Designing a minibinder against IraM

The target is the anti-adapter protein IraM from Phytobacter massiliensis, or possibly one domain of it.

Target sequence: MQLEVLQNLVCPQTKCGFALAISANNFKLIFCYEGPYFLQPGDTLCTAQFGLVVNGKISSLAIIHIFPHSIAFWSLLRDKLACPGNREPFSGECALFHMCQLEICPWIGKSK

Starting binder, 67 residues: SLSGMSIYELVELAKRIAEEGGEAPEEILAIVQEYLKRYKAVETEEDKRAIVEEQKEKILEVVEARQ

Computed backbone of the complex, before any changes:
């Protein structure tokens, strides 16, 4: 199955991501995943039996779970995950940067 | 891979949850958050697989109970 990432959400406490993606036949899924990087809008996903191919390359991302999209569930994830970048227009600085458990902020790209 | 469950099996589960009416987002999120903590707390792939399977069962119980 081939999909395009529409949005991503970050969970700093567990270092996991939630990616909303859409298939060619307009089916929407939410991928809960972990790995060395976060998916970005516009990334292409191909589901393979052994893993996830991202932008035509075998990825080191591990899929933890897959959920159906619903507006209610996505909105709840956005509101309850503890990353301000999930809910704000990007402004270049995060007030919680020094307390964040991520080594590199996916919104700013700045390492600690 | 995570607990021998293929990505195709996860996709089919997601479609079934969508078809059976996932009308309980707070309950599902609470399950997801609890099991994500458990998932990150274990080390072996076998234990991670067991946690994912238990999470799947818990989510299905919520979805089916609302029918």
């Amino acid at each position: 199955m081939q999909l395009e990432v529409l949005q991503n959400l970050v969970c700093p406490q567990t270092k996991c991501g939630f990616a909303l993606a859409i298939s060619a036949n307009n089916f929407k899924l939410i991928f809960c995943y972990e790995g060395p990087y976060f998916l970005q809008p516009g990334d292409t996903l191909c589901t393979a039996q052994f893993g996830l191919v991202v932008n035509g390359k075998i990825s080191s991302l591990a899929i933890i779970h897959i959920f159906p999209h619903s507006i209610a569930f996505w909105s709840l994830l956005r509101d309850k995950l503890a990353c301000p970048g999930n809910r704000e227009p990007f402004s270049g600085e995060c007030a919680l940067f020094h307390m964040c458990q991520l080594e590199i902020c996916p919104w700013i790209g700045k390492s600690k | 891979s995570l607990s021998g469950m293929s990505i195709y099996e996860l996709v089919e589960l997601a479609k079934r949850i969508a078809e059976e009416g996932g009308e309980a987002p707070e309950e599902i999120l609470a399950i997801v958050q609890e099991y994500l903590k458990r998932y990150k707390a274990v080390e072996t792939e076998e234990d991670k697989r067991a946690i994912v399977e238990e999470q799947k069962e818990k989510i299905l119980e919520v979805v089916e109970a609302r029918q």

The site is largely hydrophobic, spanning strands and a helix. Binder helix 1 lies along target T47 to G51 and I63 to P68. Helix 2 runs from the target's helical F73 and L76 across F18 to T14 and E34, while helix 3 meets H65 and F67. All structures and binding outcomes here are computed, not measured. Every edit is to the binder, and each step starts from, and is compared with, the best design so far.

Step 1. The edits are E26A and L29Q in helix 2, and I59V in helix 3. Binder E26 rests on target L76, L29 on L76, L77 and K80, and I59 on F67. In this model, the trio appears to leave the binder worse at binding, and it is dropped. No reliable pose emerges. Trimming two side chains and making a third polar may weaken hydrophobic packing, but their effects cannot be separated.

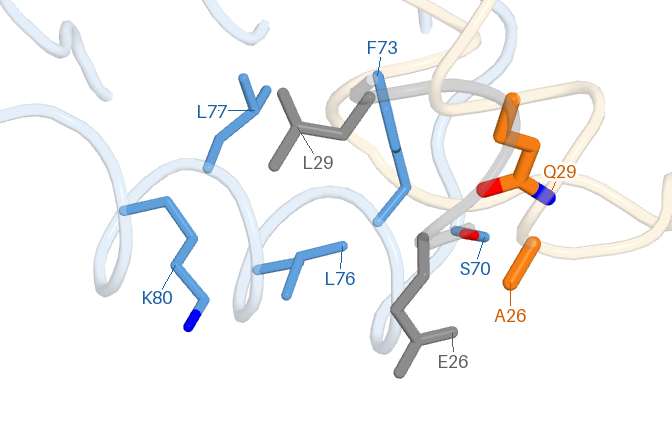
L29Q and E26A overlaid on the earlier pose near target F73, L76, L77 and K80, with old side chains gray, new ones orange and target residues blue. The close-ups each come from a single predicted structure, whose polar contacts are dashed; the text follows the consensus of the predictions, so the two can differ.

Step 2. Q55S shortens a helix 3 side chain that lies against target H65. The way I see it, this is a large gain for predicted binding, and it becomes the best design so far. S55 now hydrogen-bonds to H65. A short hydroxyl side chain probably meets the histidine ring more neatly than a long, flexible glutamine.

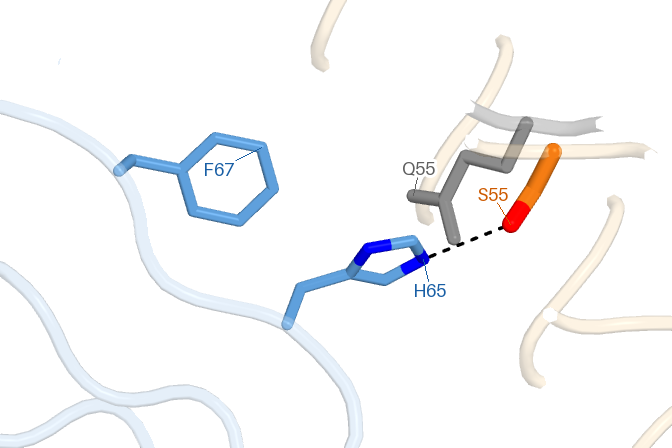
Q55S beside target H65 and F67.

Step 3. K56A removes a helix 3 lysine that only grazes target H65. Summary line: K56A and predicted binding. Direction: upward, so the edit joins Q55S. A56 also just brushes H65, and the changes lie elsewhere. Binder L2 gains target F50, L10 gains H65, and Y8 hydrogen-bonds to the Q49 backbone, while binder V11, L36 and Y39 lose packing on target L29, F18 and E34, respectively. Alanine may steady the helix or let the binder settle differently.

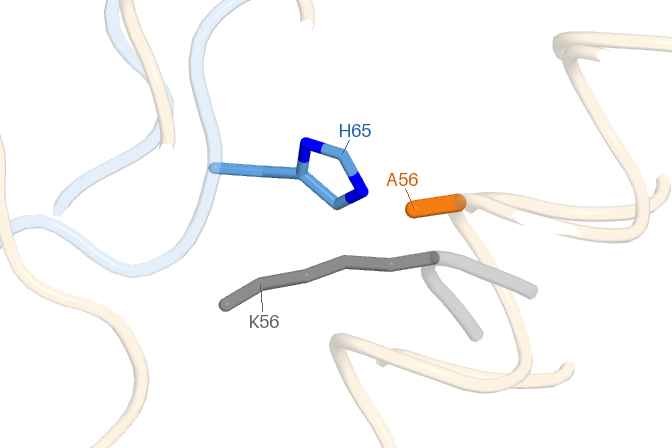
K56A near target H65.

Step 4. S6T adds a methyl group to a loop residue just before helix 1 that has no lasting target contact. Taken on its own, S6T appears roughly binding-neutral in the prediction, and it is not kept. T6 also stays clear of the target, which probably explains why this conservative swap matters little.

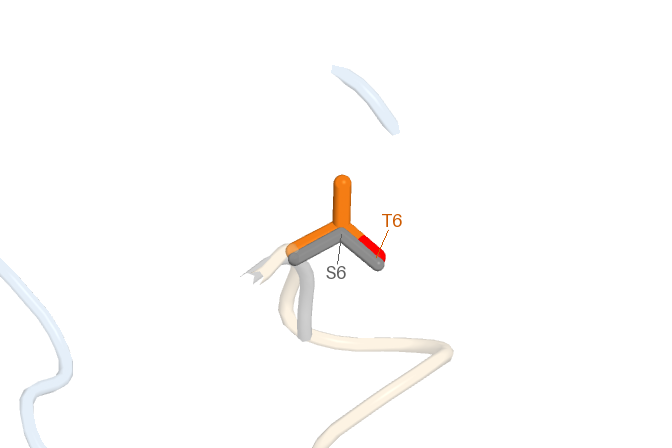
S6T, with no target residue near enough to draw.

Step 5. L10V and A14E in helix 1 come with A56F in helix 3. Binder L10 touches target H65 and I66, A14 touches I66 and F67, and A56 skims H65. Honestly, this mutant looks like a big step backward for predicted binding, and it is discarded. The model cannot place it with confidence. Pressing a glutamate against hydrophobic residues is a plausible cause, though the shorter valine or bulky phenylalanine could contribute.

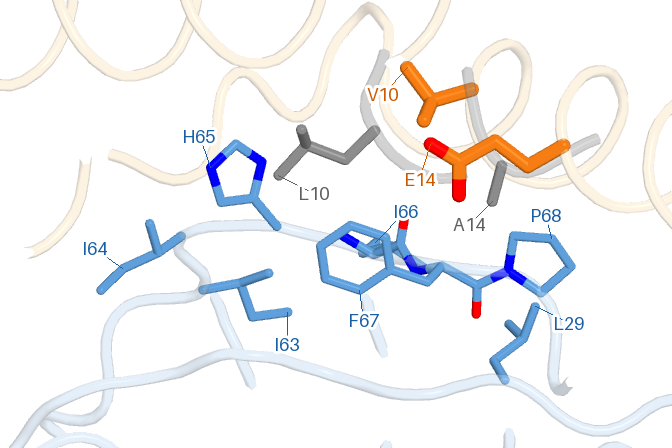
A14E and L10V near target H65, I66, F67 and P68.

Step 6. A14F, P25D and V52M alter one residue in each helix. Binder A14 sits on target I66 and F67, P25 on A72 and F73, and V52 on H65. In this model, the set appears to leave the binder much worse at binding, so it is rejected. There is no dependable pose. Both larger residues tried at position 14 accompany heavy losses, suggesting limited room, but neither is tested alone.

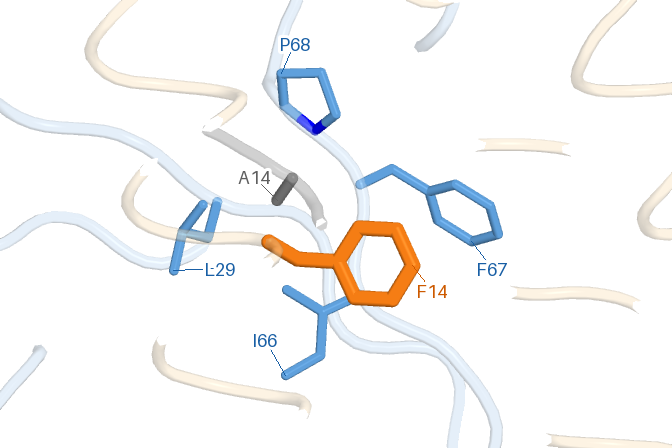
A14F near target I66, F67 and P68.

Step 7. L13I, E26D and V52Y again span all three helices. Binder L13 scarcely reaches target H65, E26 contacts L76, and V52 contacts H65. The way I see it, the combination is a large loss for predicted binding, and it is set aside. Its placement is uncertain. Tyrosine might crowd H65, while isoleucine and aspartate favor helices less than the residues they replace, so several explanations remain open.

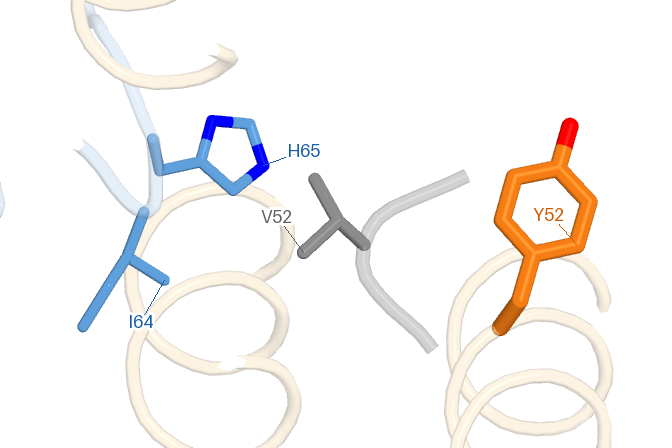
V52Y overlaid on the earlier pose near target I64 and H65.

Step 8. K40T replaces a helix 2 lysine that lies against target T14, hydrogen-bonds to its backbone and forms a salt bridge with E34. Summary line: K40T and predicted binding. Direction: sharply downward, so lysine stays. No convincing pose remains. Threonine has neither the reach nor the positive charge of lysine, which suggests that these polar links anchor this end of the helix.

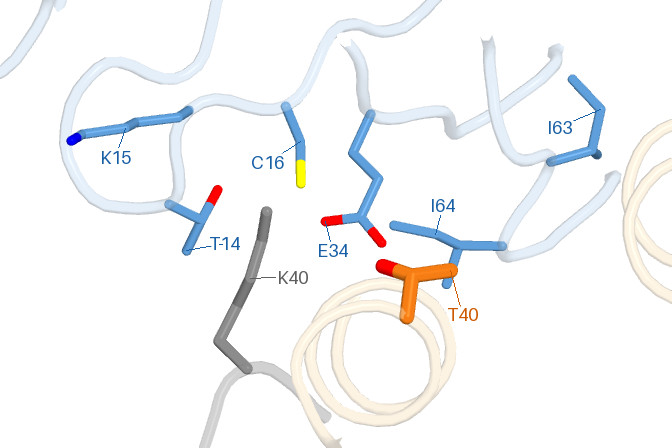
K40T overlaid on the earlier pose near target T14, C16 and E34.

Step 9. I17N puts an amide in place of a helix 1 isoleucine resting on target P68. Taken on its own, I17N appears to strongly disfavor predicted binding and is not adopted. N17 still touches P68. Binder V11 picks up target M1 and L29, and I28 picks up F67, but L2 leaves F50 and V52 leaves H65. Asparagine is probably a poor partner for the nonpolar proline ring: retaining a contact does not guarantee retaining its value.

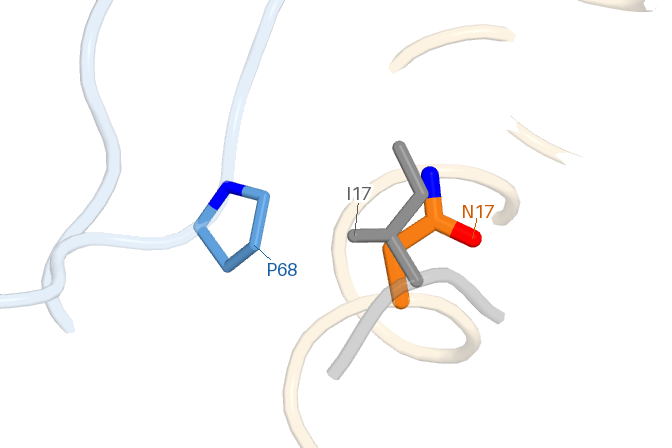
I17N beside target P68.

Step 10. P25S changes the proline near the start of helix 2, which nestles against target A72 and F73. Honestly, the P25S mutant looks like a major step backward in the prediction, and proline is retained. S25 keeps F73 but loses A72, and binder L2, L36 and V52 lose target F50, C16 and H65, respectively. The rigid, nonpolar ring likely both fits this patch and positions the helix.

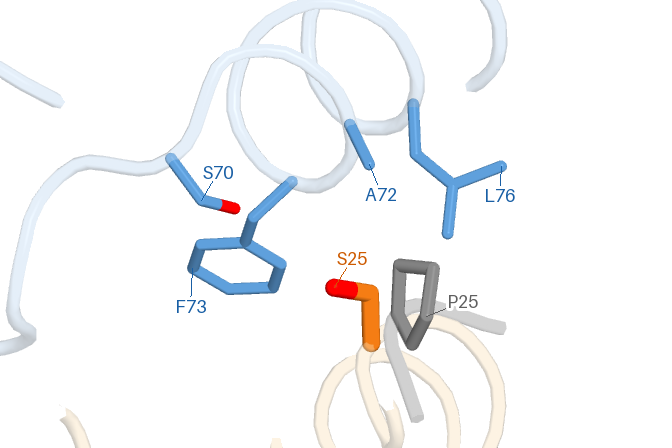
P25S near target A72, F73 and L76.

Step 11. Y8L, E26Y and I59H place one edit in each helix. Binder Y8 covers target A48 and Q49 and hydrogen-bonds to the Q49 backbone, E26 meets L76, and I59 meets F67. In this model, the edits appear to leave the binder far worse at binding, and none is kept. No pose can be trusted. Leucine lacks tyrosine's hydroxyl, and histidine brings polarity to F67, but this step cannot single out a cause.

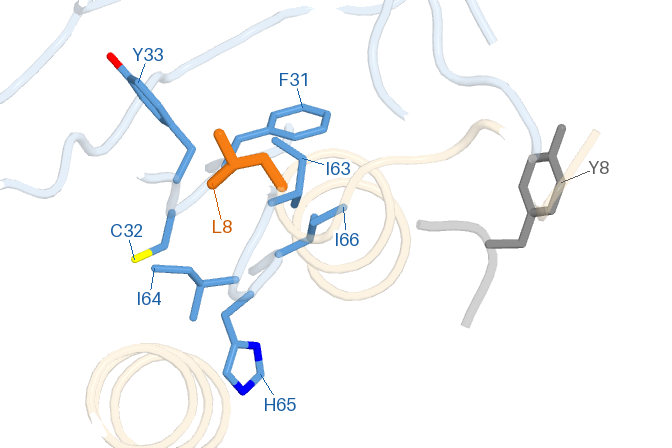
Y8L overlaid on the earlier pose near target Y33, I63, I64 and H65.

Step 12. L2I, in the opening loop, joins I7E and L10H in helix 1. Binder L2 contacts target F50, I7 contacts T47, G51, L52 and I63, and L10 contacts H65 and I66. The way I see it, this is a heavy loss for predicted binding, and it is abandoned. I2 merely grazes G51, E7 touches only T47, with a hydrogen bond, and H10 lies on I63, I64 and I66. Binder Y39 regains target E34, but Y8 loses A48 and Q49 entirely. The new hydrogen bond probably cannot repay the lost hydrophobic packing.

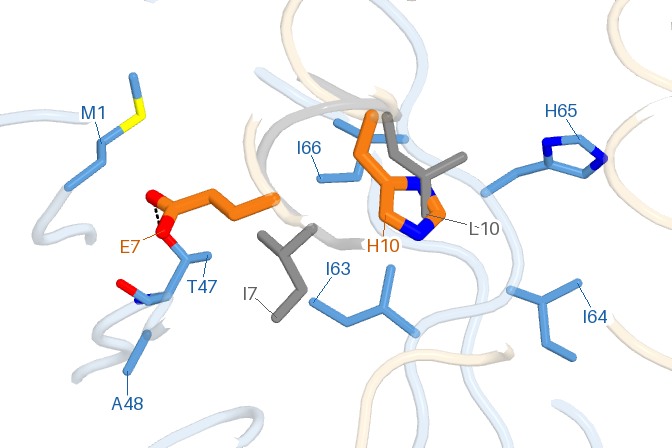
I7E and L10H near target T47, I63, I64 and I66.

Step 13. P25K, E26Y and K40F all fall in helix 2. Binder P25 touches target A72 and F73, E26 touches L76, and K40 bonds to T14 and E34. Summary line: these edits and predicted binding. Direction: steeply downward, so they are dropped. The model finds no settled pose. This fits steps 8 and 10, since the proline ring and lysine charge both disappear from their positions.

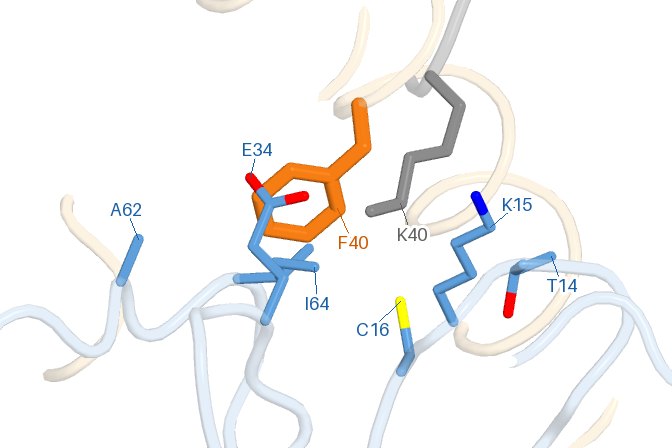
K40F overlaid on the earlier pose near target T14, K15 and E34.

Step 14. Q33S shortens a helix 2 residue that only brushes target L81. Taken on its own, Q33S appears to disfavor predicted binding severely, and glutamine stays. The variant has no reliable pose. So faint a contact does not explain the loss, although serine may make the helix less stable.

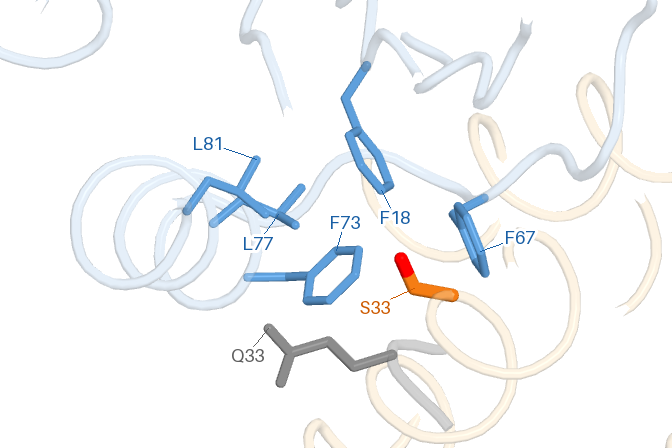
Q33S overlaid on the earlier pose near target F18, L77 and L81.

Step 15. L2N in the loop comes with L13F in helix 1 and V32L in helix 2. Binder L2 rests on target F50, L13 hardly reaches H65, and V32 sits on F18 and F67. Honestly, this mutant looks like an improvement in predicted binding, and all three edits are carried forward. N2 has no lasting contact, F13 packs against H65 and F67, and L32 retains F18 and F67. Binder K40 trades packing on target T14 for packing on E34. Larger hydrophobic side chains may fill the space around F67 better, though no single edit can be credited.

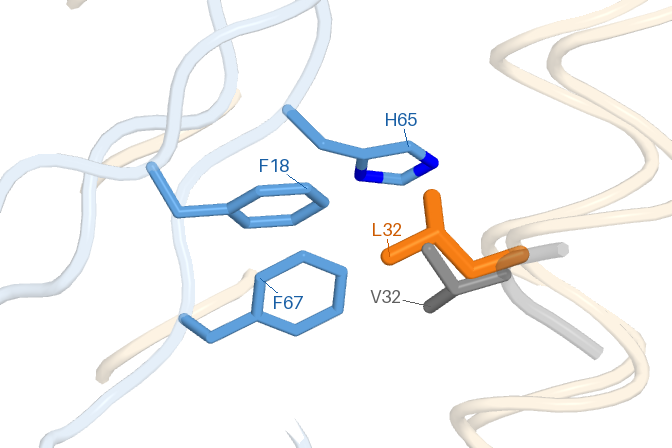
V32L near target F18, H65 and F67.

Step 16. E26Y swaps the helix 2 glutamate lying on target L76 for an aromatic residue. In this model, E26Y appears to leave the binder much worse at binding, and it is rejected. No confident placement is found. Alanine and aspartate here also accompanied losses, though alongside other edits. The L76 contact does not explain this preference; glutamate's combination of length and charge may suit the start of the helix.

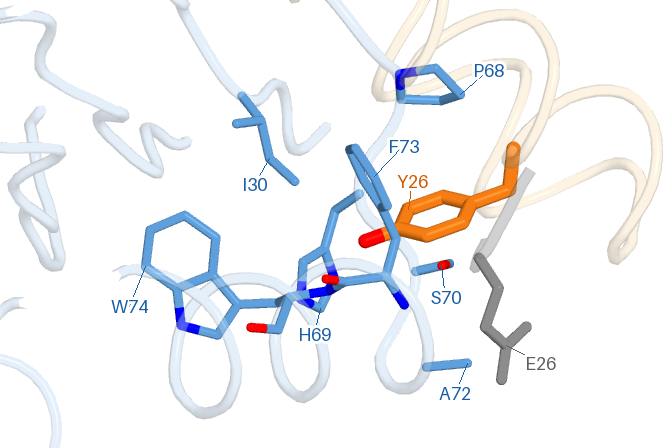
E26Y overlaid on the earlier pose near target H69, S70, A72 and F73.

The best design overall comes from step 15 and carries L2N, L13F, V32L, Q55S and K56A. It is predicted to bind far better than the start, with a confidently modelled interface.

Final sequence: SNSGMSIYELVEFAKRIAEEGGEAPEEILAILQEYLKRYKAVETEEDKRAIVEESAEKILEVVEARQ

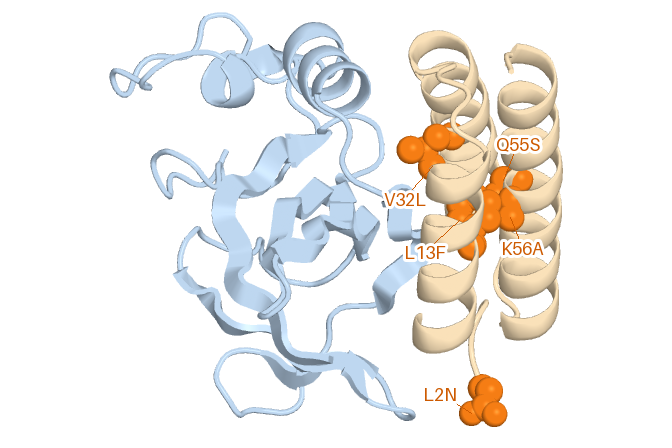
The whole final complex, with the target pale blue, the binder pale orange and side chains that differ from the start as orange spheres.

For this target, the predictions favor a hydrophobic center with well-placed polar links. Binder I7 and L10 cover the target surface around I63, while F13, A14, L32 and I59 surround F67, I17 meets P68, and P25 meets A72 and F73. Of these, I17 and P25 have the clearest support from single edits. The favored polar partners are a short hydroxyl side chain at binder 55 for target H65 and a long, positive one at 40 for T14 and E34. The predictions also favor alanine over lysine at 56, and keeping E26 and Q33 despite their modest contacts. They argue against polar replacements at 17 and 25 and, less certainly because those edits came in groups, against polar residues at 7, 10 and 29 or extra bulk at 14 and 52.